# Side-chain preferences of a minibinder against PtsN

A histidine on a β-strand, set between hydrophobic side chains and several arginines, distinguished the site studied on the nitrogen regulatory protein PtsN from Alphaproteobacteria. A helical minibinder of 91 residues was modelled against this surface. Every structure and every effect on binding described here was computed, so each is at best a plausible estimate, and none was measured.

Target sequence: MNLSSAIAPEDVILDLSISTKAVLIKKLAAHAAARTGLTEEAIHTALLGRERLGSTGIGHGVAMPHAPVPGLRTSFAALMVLKKPIDFEAVDDLPVDVVFLLLSAPEGSNEYLKILAAVARKMRDERVMKVLRGAKSEHAAYSILVEQPV

Starting binder sequence: QEEDSDDQFERFLDKAEEMEESESNDELLEILKDLYDKYGGEMDEEDLRLLMMFANFAEAYSPSNPGEVLRLRRRVRRNIRRARRRRRRRQ

The two are predicted to dock like this:
């Protein structure tokens, strides 16, 4: 799949100043609420519920907060790159500066798996991660994220 | 002759993209566990992190055996530590 079908350009945000994991999760919920029309409280509760089972920080400076959200009919994704890495209790104990949010319908299709596989292929590409971290515009970051492999 | 872990991981990604709605997330979790059991010690740190991503999502969408997902997380963490130690020895 092409990630352009899963993430919109306005959902790629660079140079975000975030002080803590708790503040980040609130920011993610607020952004997604504005984009999906669901309440911030519903999204925040779902994200916290998932995070309590174990950190979604997967290492190498990356976190992938996610949850099924009641009332969501299609997946919502966003990418945020932080100005300064924060502690996220990641599996490798390193701080996180790249955050990929994925919200999904609580029931239904395996659409989120297609998104995850596409993200996994991008993250295996060291040049993609270098560009995301060094991007000077959100357009440049979006372009590398949705670029098809050759 | 046996395929290496990179080929098996690419096959897993293909399966995840092609799963039909009639196929359950429990089936995906079993495939992920089999991949960890067979190749987890050979995977590089990047592939281990990406399999951890799928394990994290399986926990959210396949709650039938939460102890099983916890065991996968612990195995992945151990293998990440092993991969980091191998890198340090080269220095």
């Amino acid at each position: 799949m092409n990630l352009s079908s899963a993430i919109a350009p306005e959902d790629v945000i660079l140079d975000l100043s975030i002080s803590t994991k708790a503040v980040l999760i609130k920011k993610l919920a607020a952004h997604a609420a504005a984009r999906t029309g669901l309440t911030e409280e519903a999204i925040h509760t779902a994200l916290l519920g998932r995070e309590r089972l174990g950190s979604t920080g997967i290492g190498h400076g990356v976190a992938m907060p996610h949850a099924p959200v009641p009332g969501l009919r299609t997946s919502f994704a966003a990418l945020m790159v932080l100005k300064k890495p924060i502690d996220f209790e990641a599996v490798d104990d390193l701080p996180v500066d790249v955050v990929f949010l994925l919200l999904s319908a609580p029931e239904g299709s395996n659409e989120y798996l297609k998104i995850l596989a596409a993200v996994a292929r991008k993250m295996r590409d060291e040049r993609v991660m270098k560009v995301l971290r060094g991007a000077k515009s959100e357009h440049a970051a979006y372009s590398i994220l949705v670029e098809q492999p050759v | 002759q046996e395929e290496d872990s990179d080929d098996q991981f690419e096959r897993f990604l293909d399966k995840a993209e092609e799963m039909e709605e009639s196929e359950s997330n429990d089936e995906l979790l079993e495939i992920l566990k089999d991949l960890y059991d067979k190749y987890g010690g050979e995977m590089d740190e990047e592939d281990l992190r990406l399999l951890m991503m799928f394990a994290n999502f399986a926990e959210a969408y396949s709650p039938s055996n939460p102890g099983e997902v916890l065991r996968l997380r612990r195995r992945v963490r151990r293998n990440i530590r092993r991969a980091r130690r191998r890198r340090r020895r080269r220095q």

In the starting model, the binder's first helix lay against the target helix bearing A117, A120, R121 and R124, and the following loop reached target N110. The binder's third helix covered the region around the target histidine, H66. Each mutant was compared with the baseline, meaning the best design up to that point.

## The arginine-rich edge and the surface around Y112

The mutant carrying F9I and R77E performed about as well as the baseline in silico. Isoleucine rested against target R124, as phenylalanine had. Binder E77 still touched target V91 but lacked the arginine's hydrogen bond to its backbone, suggesting that this bond was dispensable. Neither substitution was kept.

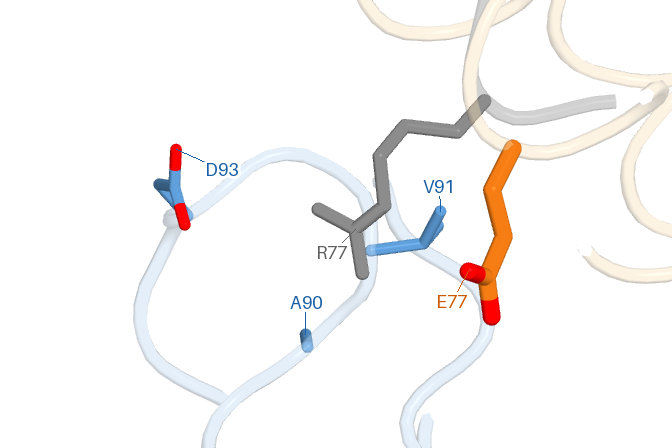
R77E beside target A90, V91 and D93, with the old side chain in gray, the new one in orange and target residues in blue. Each close-up shows one of several predicted models, with close polar atoms joined by dashes; the discussion ignores those that don't recur across predictions.

F57E with Y61K underperformed in silico. Binder F57 had covered target M64, H66, L102, Y112 and L116, while Y61 had lain against P68 and Y112 and hydrogen-bonded to S104. In a shifted pose, the glutamate reached only target Y112 and L113, and the lysine turned to S109 and N110. Two charged side chains probably suited this largely nonpolar patch poorly.

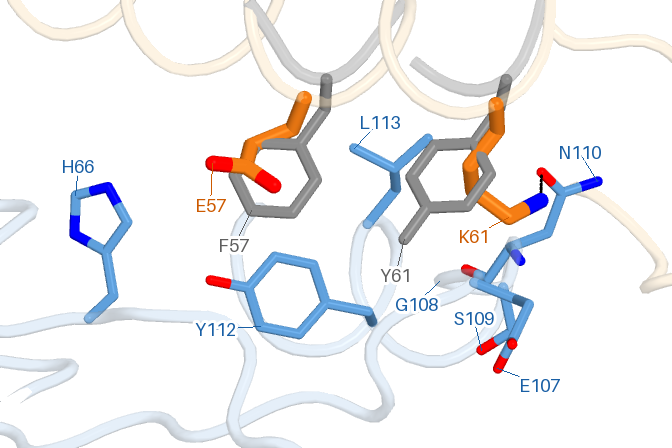
F57E and Y61K near target H66, S109, N110, Y112 and L113, with the old binder superposed on the new pose.

Combining F9Y and E46Y gave a mutant that fell far below the baseline in silico. Both original residues had leaned on target R124. The mutant could not be placed reliably on the target, so its contacts offered no explanation.

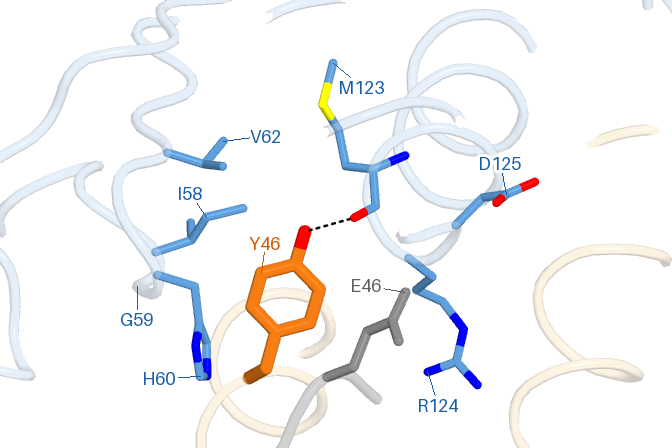
E46Y with target I58, H60, M123 and R124.

F9I paired with N25I outperformed the baseline in silico. Binder I9 preserved the contact with target R124, and position 25 exchanged a hydrogen bond to target Y112 for packing against L113. Binder Y61 also gained a hydrogen bond to the backbone of target A67. An isoleucine covering a leucine was a plausible source of the gain, since F9I had earlier appeared in a neutral pair, but N25I was not tested alone. Both substitutions entered the baseline.

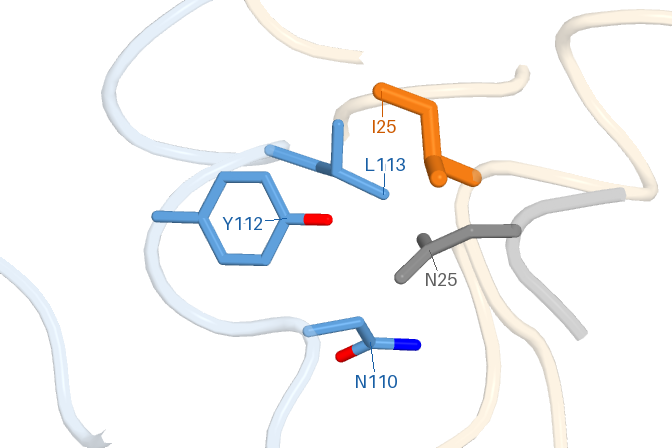
N25I with target N110, Y112 and L113.

The D14R and E46D mutant underperformed by a wide margin in silico. Binder D14 had formed a salt bridge with target R121, whereas R14 found no stable partner. At position 46, the shorter aspartate left target R124 and only grazed H60. Weaker engagement of either arginine could have contributed.

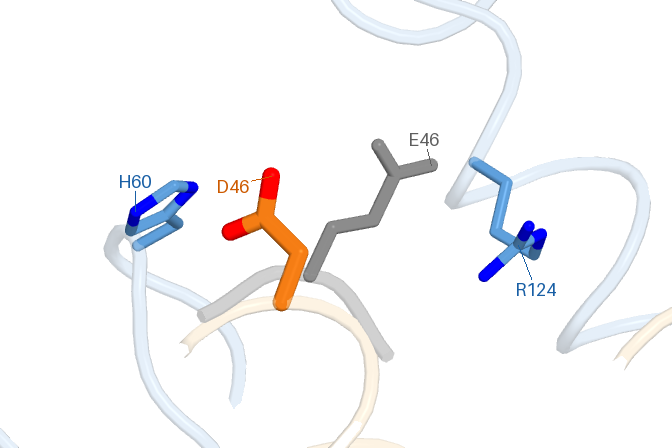
E46D with target H60 and R124.

I9Y together with E23D also did far worse in silico. Binder D23 retained the backbone hydrogen bond to target N110, but Y9 scarcely reached R124, against which isoleucine had packed. Tyrosine at position 9 had now appeared in two poor mutants, hinting that its polar hydroxyl was unwelcome, although each had carried a second substitution.

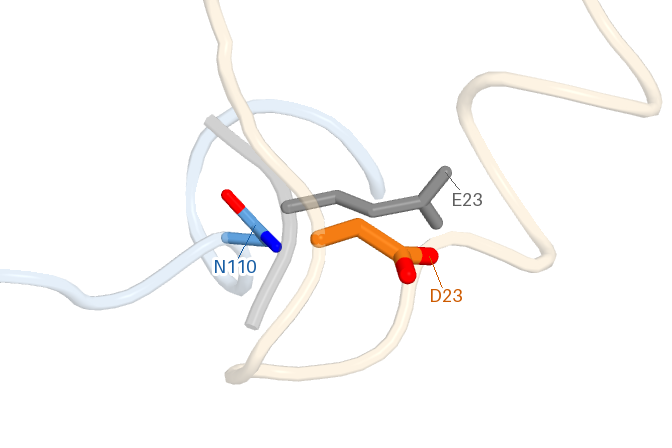
E23D beside target N110.

## The strand surface and the helix bearing R121

With R49K and Y61A, the binder underperformed severely in silico. Lysine kept the contact with target I58 and formed a salt bridge with D92, but lost the arginine's contacts with G59 and H60. Alanine was too short to replace the tyrosine's packing on target P68 and Y112, and its side chain could not hydrogen-bond to A67 or S104. The new salt bridge apparently did not offset these losses.

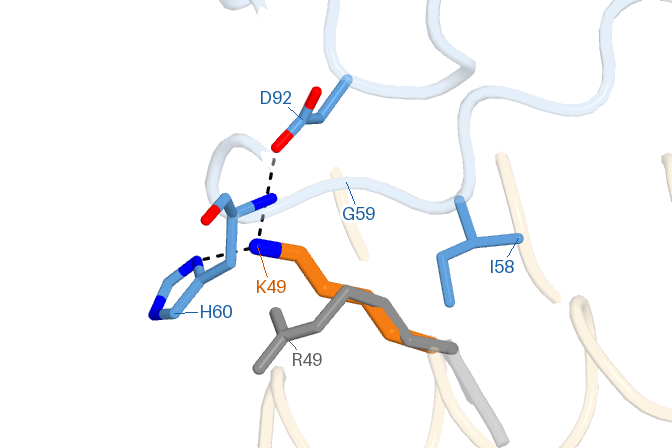
R49K among target I58, G59, H60 and D92.

L13H and R77K jointly produced a large drop in computed performance. Binder L13 had sat against target A117 and R121, and R77 against V91. No dependable pose emerged for the mutant, so a mismatch between the polar histidine and the leucine's seat remained conjecture.

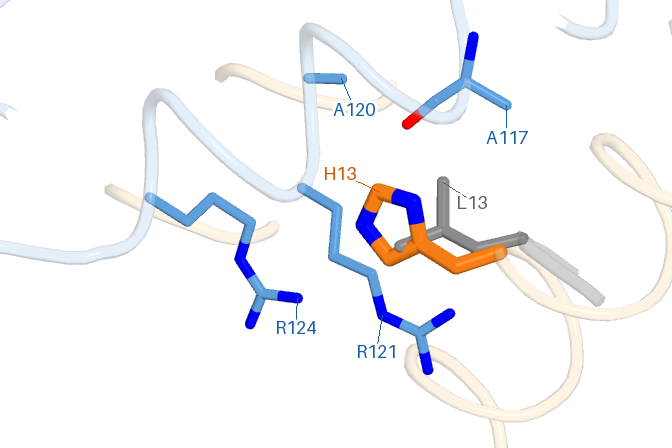
L13H with target A117, A120, R121 and R124.

The mutant bearing E17P and N56S greatly underperformed in silico. Serine retained the backbone hydrogen bonds to target R50 and H66 and added a side-chain bond to R50. Proline touched target K114 and A117 but gave up the glutamate's salt bridge with R121, while binder M19 and I25 both left target L113. Proline, which lacks a backbone amide hydrogen, may also have disturbed the end of the first helix.

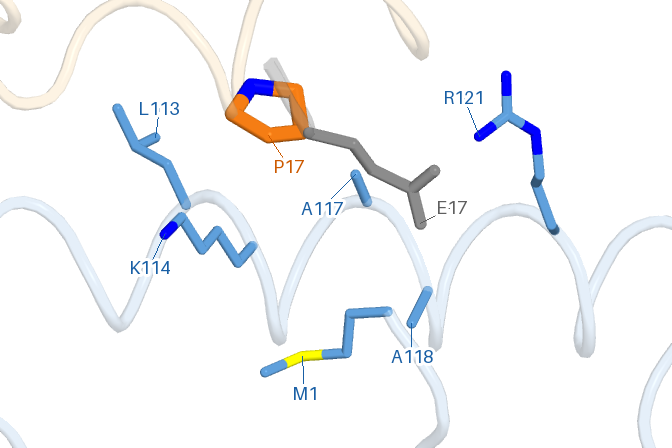
E17P with target M1, L113, K114, A117, A118 and R121.

L13D combined with D14Y trailed the baseline by a long way in silico. The pair removed both the leucine that met target A117 and R121 and the aspartate that paired with R121. The mutant's placement was too uncertain to interpret, though the result was again compatible with a preference for a nonpolar residue at position 13.

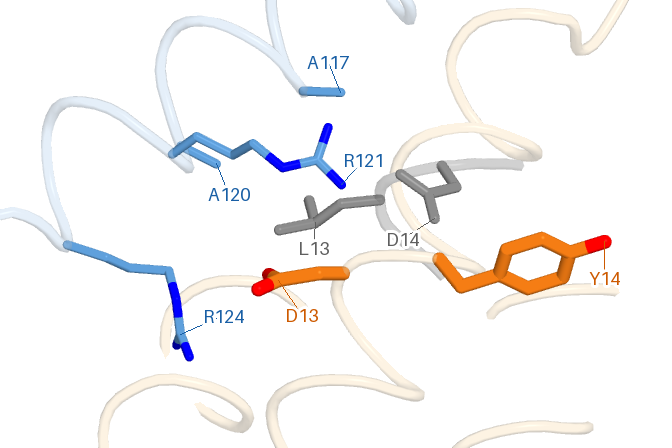
L13D and D14Y superposed on the earlier design's pose, with target A117, A120, R121 and R124.

## The hydrophobic surroundings of H66

E21A with Y61I underperformed heavily in silico. Binder position 21 only brushed target N110 in either form. Isoleucine at position 61 retained target Y112 but lost A67, P68 and S104, and binder F57 parted from target L102. A branched aliphatic group seemed unable to match the tyrosine's reach.

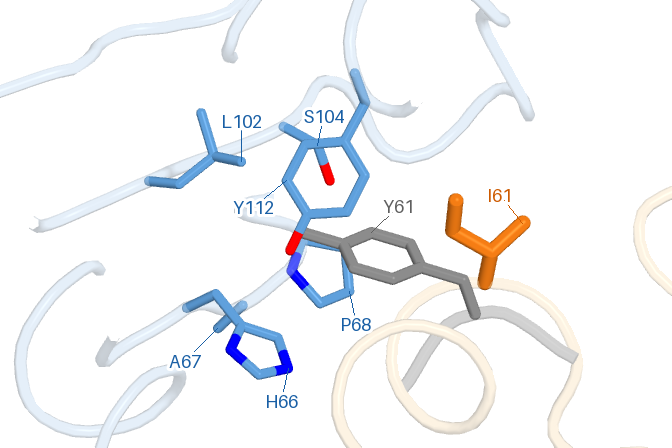
Y61I with target H66, A67, P68, L102, S104 and Y112.

The F54W and F57Y mutant came out far behind the baseline in silico. Tryptophan added target L113 to the existing contacts with L116 and A117, while tyrosine lost the phenylalanine's contact with target M64. Binder L50, E59 and Y61 each lost an interaction too, suggesting that the larger rings unsettled the third helix.

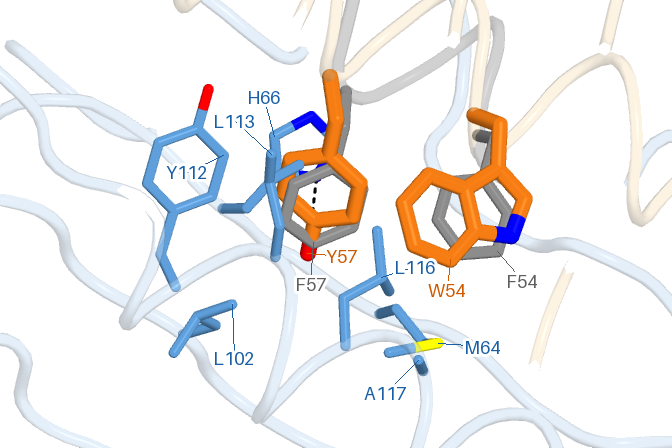
F57Y and F54W with target M64, H66, L102, Y112, L113, L116 and A117.

E20Q and Y61F together underperformed in silico. Binder Q20 kept the backbone hydrogen bond to target N110. Phenylalanine occupied much the same surface as tyrosine but made neither hydrogen bond to target A67 or S104. The decline was smaller than for the mutants containing Y61A or Y61I, consistent with roles for both ring and hydroxyl, although the accompanying substitutions differed.

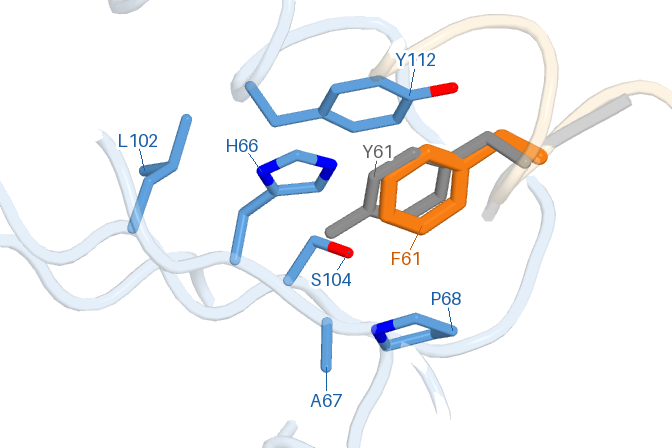
Y61F near target A67, P68, S104 and Y112.

Introducing L50F and M53E made the binder perform far worse in silico. Leucine had packed against target A120 and R124, which phenylalanine hardly touched. Glutamate kept the methionine's contacts with target I58 and M64 but lost L116 and A120. Looser packing and a carboxylate among nonpolar residues were both plausible causes.

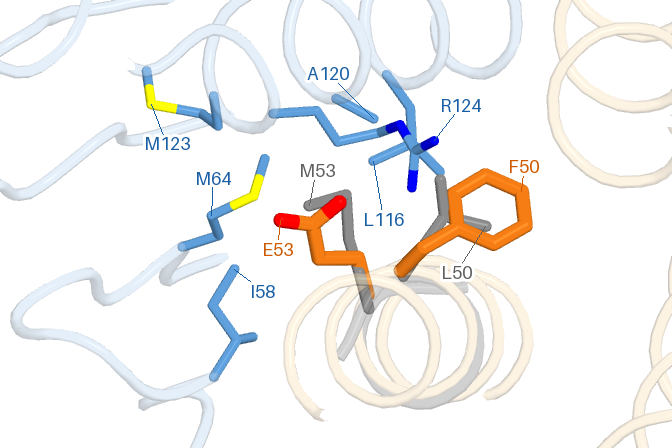
M53E and L50F with target I58, M64, L116, A120, M123 and R124.

D14R combined with F57T outperformed the baseline in silico. The pose shifted, and threonine replaced the phenylalanine's broad packing with hydrogen bonds to target R50 and H66. Binder R14 lost the aspartate's salt bridge and lay against target R121 despite their like charges, while binder E10 and E17 formed salt bridges with that arginine. Binder L13 moved from target A117 to A120. Because D14R had fared very poorly alongside E46D, its effect may have depended on context; a small, uncharged polar residue at position 57 perhaps allowed a different seating. Both substitutions were kept, and neither could be credited alone.

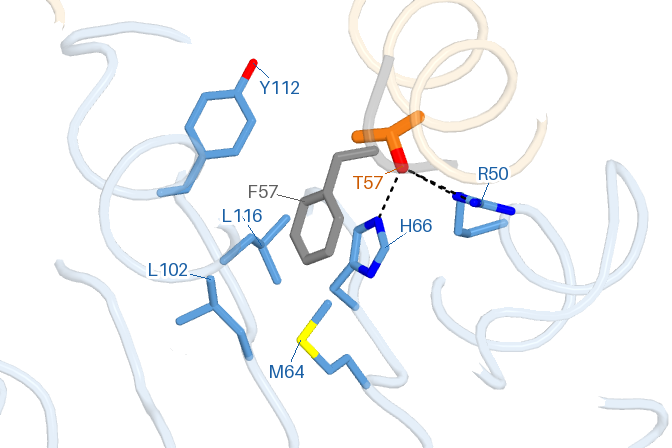
F57T with target R50, M64, H66, L102, Y112 and L116.

## The interface as a whole

The best design carried F9I, D14R, N25I and F57T. It far outperformed the starting binder in silico, and its interface was predicted with confidence.

Final binder sequence: QEEDSDDQIERFLRKAEEMEESESIDELLEILKDLYDKYGGEMDEEDLRLLMMFANTAEAYSPSNPGEVLRLRRRVRRNIRRARRRRRRRQ

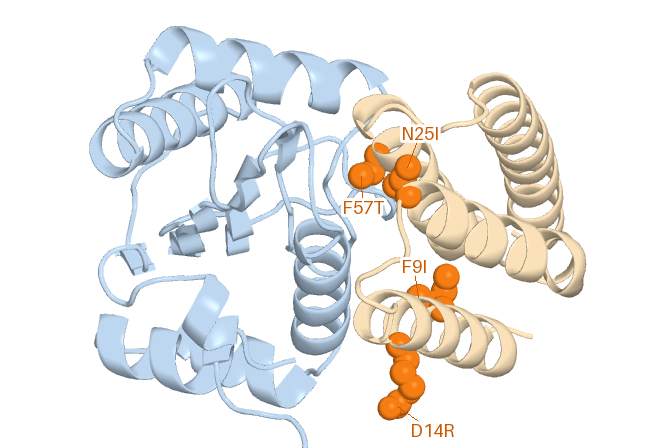
The whole final complex, with the target in pale blue, the binder in pale orange and side chains that differ from the start as orange spheres.

Along the target's arginine-bearing helix, the predictions favored nonpolar packing flanked by acidic side chains. Binder I9 met target R124, L13 met A120 and R121, and E10 and E17 paired with R121. Aliphatic residues at binder positions 25 and 28 covered target L113, while the binder's loop held target N110 and K114 through its backbone.

Near target H66, the predictions favored tyrosine at binder position 61, with its ring against target P68 and Y112 and hydrogen bonds to A67 and S104; every mutant that replaced it underperformed. Position 57 accommodated phenylalanine in the original pose and threonine, alongside R14, in the preferred one. There, binder L50 and M53 packed against target I58 and T56, and binder R49 paired with target D93.

The predictions disfavored mutants with tyrosine at binder position 9, polar residues at 13, proline at 17, acids at 53 or 57, or enlarged side chains at 50, 54 and 57. Since substitutions were always made in pairs, and these were tried before the last shift in pose, each caution remained an inference about its position.